Student: The target is the hydrogenase 3 maturation endopeptidase HyCI, from Planctomycetota.

Target sequence: MGADLQLLESLARWRGSNAVILGIGSTLKGDDAAGLLVCEYLSGKVPARVIDAGTVPENYIGPIRDASPEVLFIVDAVDFGGYPGQIRVFAPEQIHRLAFSTHALSLHLSLDLIRRERKLEAYVIGIQAARTKLGDGVSSPVRKAVETLVDTLTGLLQPNQRQ

Starting binder sequence: SEAEKIIKFLNFEINPAPEILTILEKIIQVYFEKIKKYFSKDSKEYKGIFSFLEFLDKISEGLQDILVILLFMRSKTYEKQ

A model of the two together, with the target as the first chain:
């Protein structure tokens, strides 16, 4: 329940905002597909720009810049020592300091470059991976976490009702 | 000019690494689907091809390390402006 409360608190101020959702990962390596599955299931359900970056988020700096978002939500499978399928929100500084993966460092550096040009708040929404070897399937806890996050983001990012 | 070429390379406009990474992911995906379709996991053919796909995945990780280095160099260049 703590991760859900942290997720709600960290994201609630972005209700109805102009957001970009960027998923990172590989469909070939089990739970590493989590961010891409979120993009797949979220597409068409929110007005936010949803970008499947695969393993090369560097290719999407231009599209992110062109969308001029207020907030960037980066969805990635990570290993932060949580239980399988645990969802946790991280600032980019936390990802860099913890050195989760090459994806995390590439992402951190990419965010720094975007932030030089504009005021942009970026969050990494990490899903705790259980298995990530080539040929693994997505684990049941991670599939459930993907569903939970899609439901949360769908509710959060409906068209802005502010005047 | 030479400066324009260096900047284009650091921004990946003429650096082939992102294109190569995309191709590697597709190669791994296609061959992995084929060996699953035609061979059992216990077969010599499956194990041999799978080991090669694991090698390609490690090369992809190495190329991603190179991308991180290039992004770091670009970041340092902008800091000195």
């Amino acid at each position: 329940m703590g991760a859900d409360l942290q997720l709600l608190e960290s994201l609630a101020r972005w209700r109805g905002s102009n957001a970009v959702i960027l998923g990172i990962g590989s469909t070939l390596k089990g739970d590493d597909a989590a961010g891409l599955l979120v993009c797949e299931y979220l597409s068409g359900k929110v007005p936010a720009r949803v970008i499947d970056a695969g393993t090369v988020p560097e290719n999407y700096i231009g599209p992110i810049r062109d969308a001029s978002p207020e907030v960037l939500f980066i969805v990635d499978a990570v290993d932060f020592g949580g239980y399988p399928g645990q969802i946790r929100v991280f600032a980019p500084e936390q990802i860099h300091r913890l050195a989760f993966s090459t994806h995390a460092l590439s992402l951190h550096l990419s965010l720094d470059l975007i932030r030089r040009e504009r005021k942009l708040e970026a969050y990494v929404i990490g899903i705790q991976a259980a298995r990530t070897k080539l040929g693994d399937g997505v684990s049941s806890p991670v599939r459930k976490a993907v569903e939970t996050l899609v439901d949360t983001l769908t509710g959060l990012l409906q068209p802005n009702q502010r005047q | 000019s030479e400066a324009e070429k260096i900047i284009k390379f650091l921004n990946f406009e003429i650096n082939p690494a992102p294109e190569i990474l995309t191709i590697l992911e597709k190669i791994i995906q296609v061959y992995f689907e084929k060996i699953k379709k035609y061979f059992s996991k216990d077969s010599k053919e499956y194990k041999g091809i799978f080991s090669f796909l694991e090698f390609l995945d490690k090369i992809s990780e190495g190329l991603q390390d190179i991308l991180v280095i290039l992004l770091f160099m670009r970041s340092k260049t902008y800091e000195k402006q």

Tutor: All structures and binding changes here are computational predictions, not experimental observations.

Student: What does Phe50→Trp/Leu67→Lys do to the starting binder?

Tutor: Predicted binding is about the same, so neither substitution is kept. On the binder's second helix, Trp50 rests against target Leu134 as phenylalanine does. Leu67 only grazes target Glu58, whereas the positive Lys67 forms a salt bridge with it and a hydrogen bond to the target's Thr55 backbone, for no net gain.

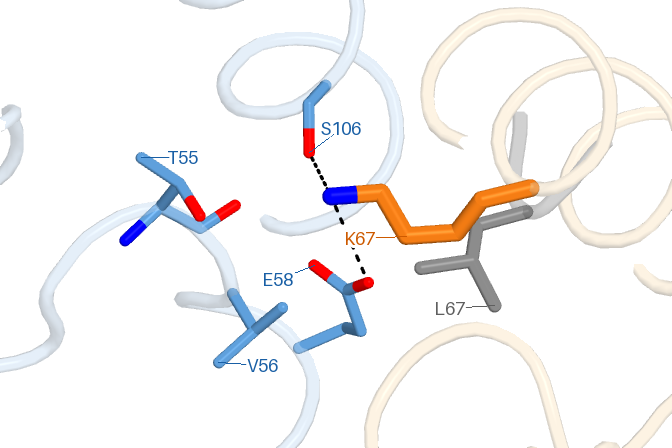
Leu67→Lys near target Thr55 and Glu58, with the old side chain gray, the new one orange and target residues blue. These views use one predicted model apiece and draw its polar contacts as dashes; only those that persist from model to model count as bonds in the text.

Student: And Gln29→Ile/Phe32→Ala?

Tutor: Predicted affinity falls sharply. In the starting binder's first helix, Gln29 lies against target Leu28 and Phe32 against target Gly135. Glycine leaves room for a broad ring that alanine may fail to fill, but the variant has no reliable placement to check this against.

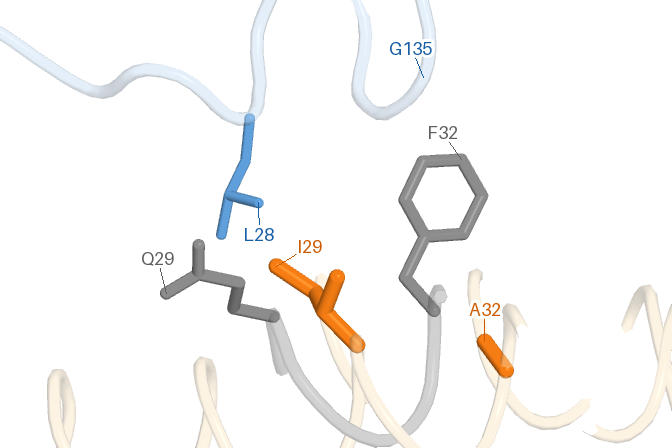
Gln29→Ile/Phe32→Ala overlaid on the earlier pose, by target Leu28 and Gly135.

Student: What about Leu53→Gln/Asp57→Ile/Tyr78→Arg?

Tutor: That design ranks far worse, and its position is uncertain. Isoleucine cannot keep Asp57's salt bridge to target Lys29, and Arg78 would put a positive charge where tyrosine leans on target Arg116. Either could matter, as could making position 53 polar beside target Leu134.

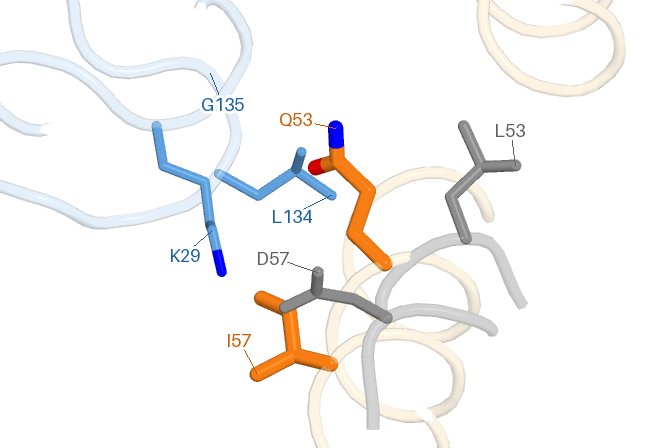
Leu53→Gln/Asp57→Ile on the earlier pose, with target Lys29 and Leu134.

Student: How does Leu53→Ile fare alone?

Tutor: Predicted binding is weaker. Leu53 only brushes target Leu134, so its contacts explain little. Isoleucine branches near the backbone and may suit the second helix less well.

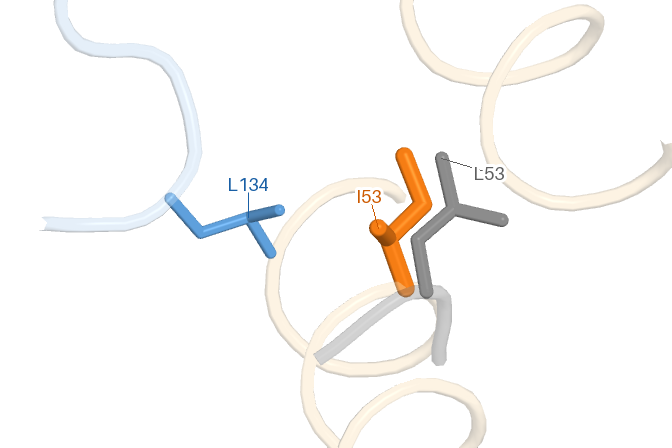
Leu53→Ile beside target Leu134.

Student: And Phe32→Ala/Phe50→Trp?

Tutor: The pair is expected to hurt. It removes the ring over target Gly135 and enlarges the one on neighboring Leu134. That may spoil the fit around this loop, though the new contacts cannot be read with confidence.

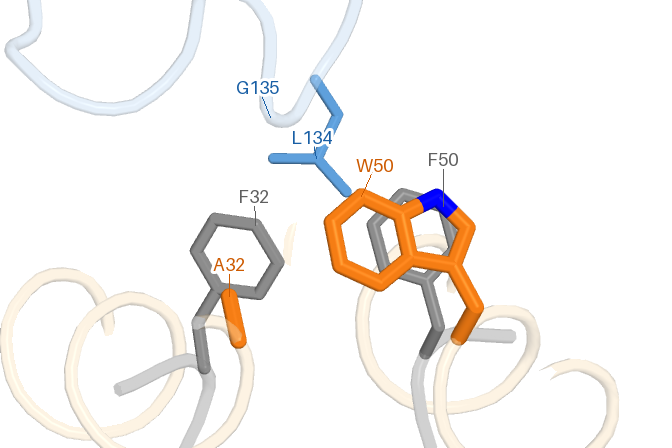
Phe32→Ala/Phe50→Trp with target Leu134 and Gly135.

Student: What happens with Glu25→Met?

Tutor: Predicted affinity falls. Glu25, on the first helix, hydrogen-bonds to target Ser26. Methionine is similarly long but a poor hydrogen-bond partner, which suggests that polarity matters here.

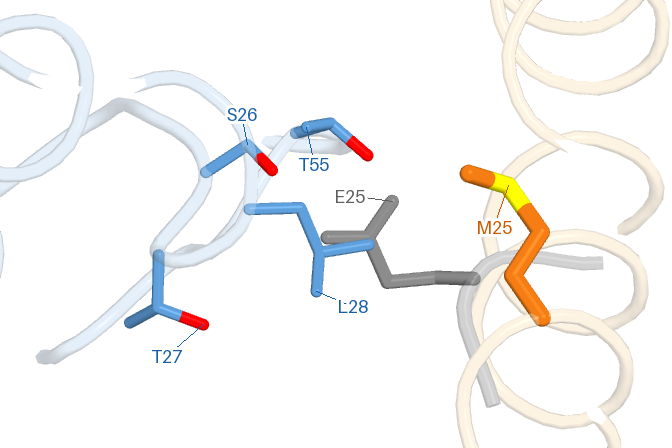
Glu25→Met on the earlier pose, near target Ser26 and Thr55.

Student: How about Gln29→Ile/Ser75→Val?

Tutor: It is computed to be strongly unfavorable, with no dependable binding geometry. Gln29 meets target Leu28, while Ser75 has no consistent partner. Both designs containing Ile29 do badly, hinting at a poor fit, but neither isolates it.

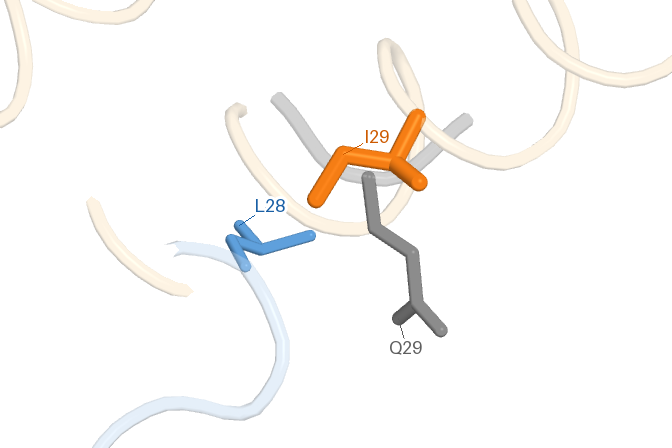
Gln29→Ile on the earlier pose, beside target Leu28.

Student: And Leu21→Val/Phe72→Glu/Arg74→Leu?

Tutor: Predicted binding is much weaker. Originally Leu21 sits on target Val56, Phe72 covers target Leu109, and Arg74 skims target Leu113. A charge against nonpolar Leu109 could be costly, as could a shorter reach toward Val56, but the effects are inseparable.

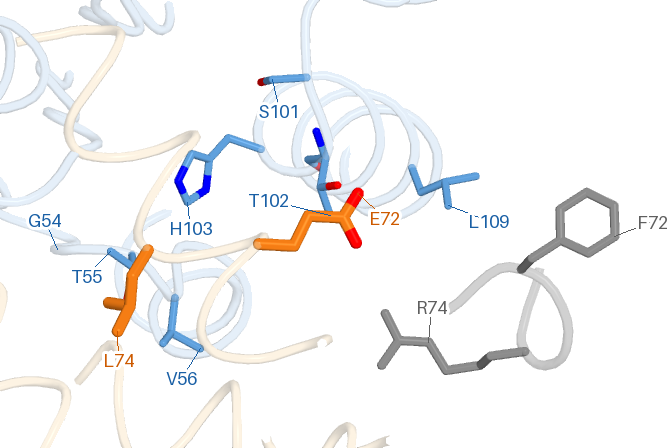
Phe72→Glu/Arg74→Leu on the earlier pose, with target residues including Thr102, His103 and Leu109.

Student: What does Glu25→Arg/Phe32→Ala/Leu71→Met do?

Tutor: It ranks worse. It reverses the charge facing target Ser26, removes the ring at target Gly135 and puts a more flexible side chain by target Leu109. With the complex poorly defined, none can be singled out.

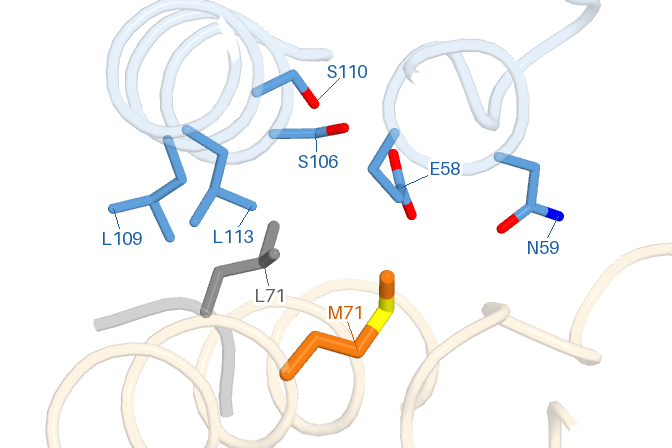
Leu71→Met among target Glu58, Ser106, Leu109 and Leu113.

Student: And Glu25→Arg/Ile28→Glu/Leu71→His?

Tutor: This is also computed to be unfavorable. Besides the charge reversal at 25, polar groups replace binder Ile28 on target Leu28 and binder Leu71 on target Leu109. Lost hydrophobic contact is plausible, though the new arrangement is unresolved.

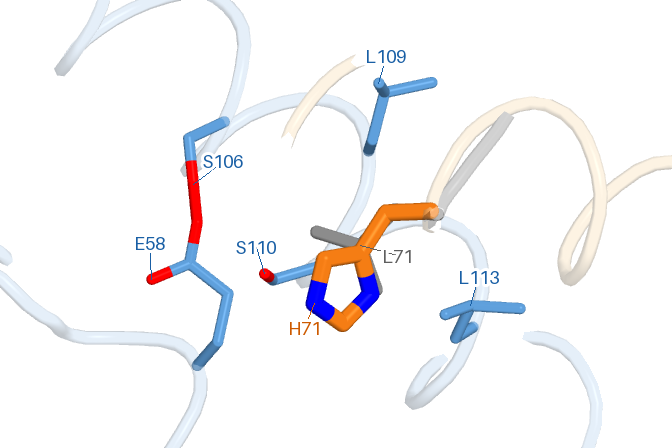
Leu71→His on the earlier pose, near target Ser106 and Leu109.

Student: What about Ile28→Lys/Lys58→Asn/Val68→Ile?

Tutor: Predicted binding is stronger, and this replaces the start as the best design so far. Lys28 still lies against target Leu28, presumably through its hydrocarbon stem, and binder Phe32 now joins it. Ile68 keeps valine's contact with target Ser106 and may fill the space better, while Asn58, like the lysine before it, has no regular partner. Binder Asp57 loses its packing against target Lys29 but keeps the salt bridge. The credit belongs to the set.

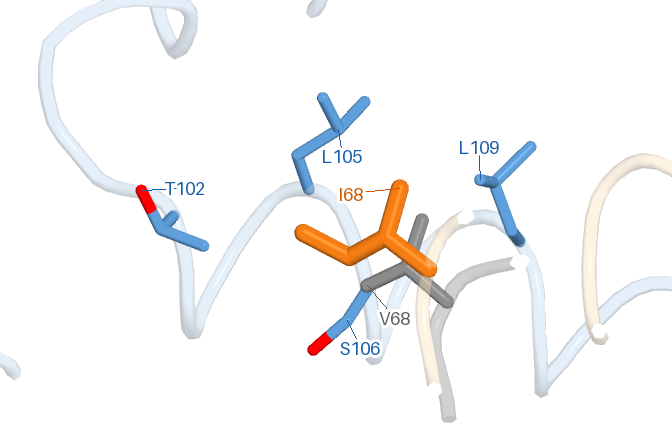
Val68→Ile with target Thr102, Leu105, Ser106 and Leu109.

Student: On that background, what does Gln64→Leu do?

Tutor: It is expected to hurt, so glutamine stays. On the second helix, Gln64 hydrogen-bonds to the backbone of target Thr55. Leucine's side chain cannot, and settles against target Thr102 instead, apparently a poor exchange.

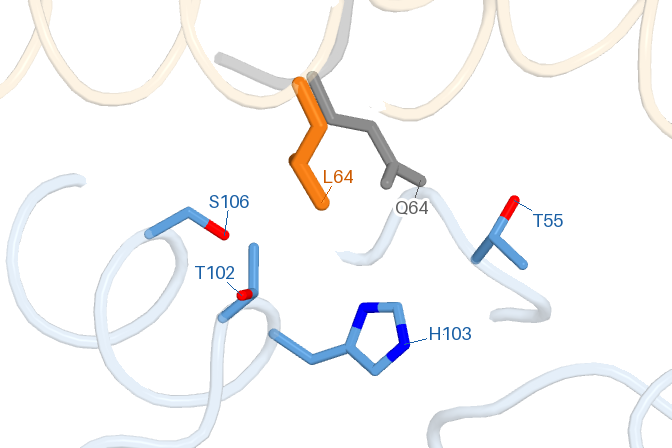
Gln64→Leu near target Thr55, Thr102 and His103.

Student: And Asp57→Lys/Glu61→Val/Leu67→Arg?

Tutor: Predicted affinity falls steeply. In the best design so far, Asp57 and Glu61 both form salt bridges with target Lys29. Removing both acids and adding a lysine probably turns attraction into repulsion. Whether Arg67 reaches target Glu58 is unclear, since no trustworthy complex emerges.

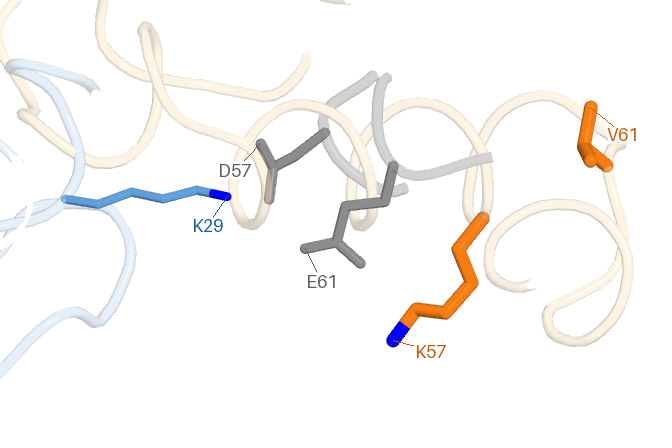
Asp57→Lys/Glu61→Val on the earlier pose, beside target Lys29.

Student: How does Gln29→Asp/Phe50→Glu fare?

Tutor: It ranks far worse. Gln29 and Phe50 rest on target Leu28 and Leu134, respectively. Carboxylates prefer water to leucine surfaces, a likely reason, although the variant's own contacts are uncertain.

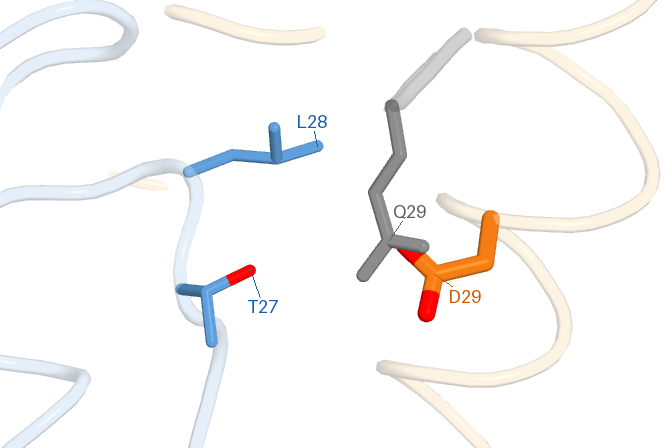
Gln29→Asp on the earlier pose, by target Thr27 and Leu28.

Student: What about Ala17→Val/Ser75→Val?

Tutor: The pair is computed to be favorable, and both join the best design so far. Ser75 hardly reaches target Asp112, whereas Val75 makes a nonpolar contact with target Leu113. Binder Leu71 gains contact with target Glu58, while binder Arg74 loses a hydrogen bond to the target's Leu109 backbone. Position 17 has no lasting target contact either way, but could contribute indirectly.

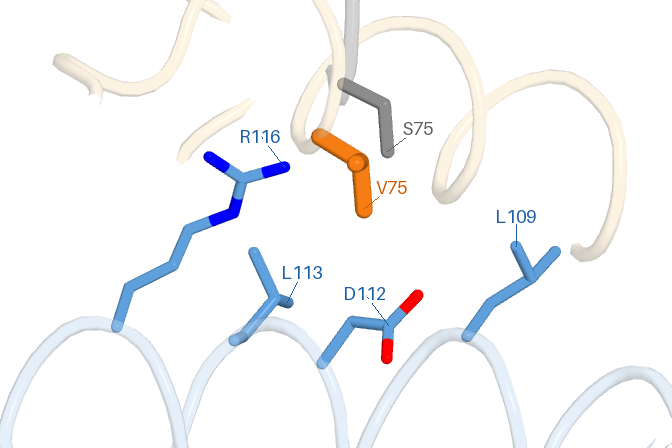
Ser75→Val with target Leu109, Asp112, Leu113 and Arg116.

Student: And Pro18→Val?

Tutor: Predicted affinity rises greatly, and the substitution is kept. Pro18 touches target Val56, while Val18 lies against target Glu58. Valine restores the backbone amide hydrogen that proline lacks, which may let the first helix settle differently. Binder Glu25 gains packing and a hydrogen bond with target Thr55, and binder Gln64 bonds to the target's Thr102 backbone. In exchange, binder Lys28, Phe50 and Glu54 lose contacts with target Leu28, Gly135 and Leu134, respectively.

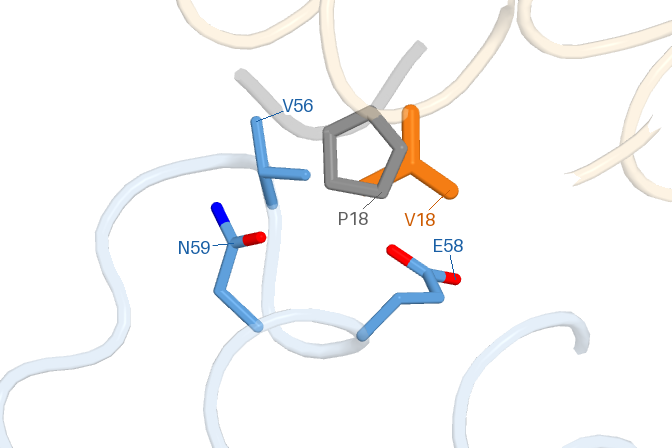
Pro18→Val near target Val56, Glu58 and Asn59.

Student: Which design is best overall?

Tutor: The one carrying Ala17→Val/Pro18→Val/Ile28→Lys/Lys58→Asn/Val68→Ile/Ser75→Val. Its predicted binding is far stronger than the start's, with a confidently modelled interface.

Final sequence: SEAEKIIKFLNFEINPVVEILTILEKIKQVYFEKIKKYFSKDSKEYKGIFSFLEFLDNISEGLQDILIILLFMRVKTYEKQ

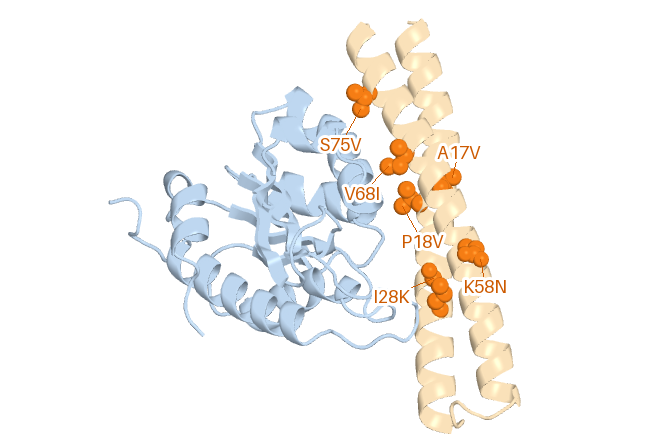
The whole final complex, with the target pale blue, the binder pale orange and substituted side chains as orange spheres.

Student: What does this target want from a binder?

Tutor: The predictions favor a largely nonpolar face on the second helix: Ile68, Leu71, Phe72, Val75 and Tyr78, spanning the target from Thr102 through Leu109 and Leu113 to Arg116. Binder rings at 32 and 50 cover target Leu28, Gly135 and Leu134, with Gln29 also on Leu28. At binder position 18, valine is preferred to proline.

They also favor well-placed polar groups on the binder: Asp57 for target Lys29, Thr22 for target Asn59, Glu25 for target Thr55, and Gln64 for target Thr102, His103 and Ser106.

Single substitutions argue against Met25, Ile53 and Leu64. Combined ones argue, less decisively, against shrinking Phe32, replacing Gln29, removing the acids facing target Lys29, or putting carboxylates on the target's leucines.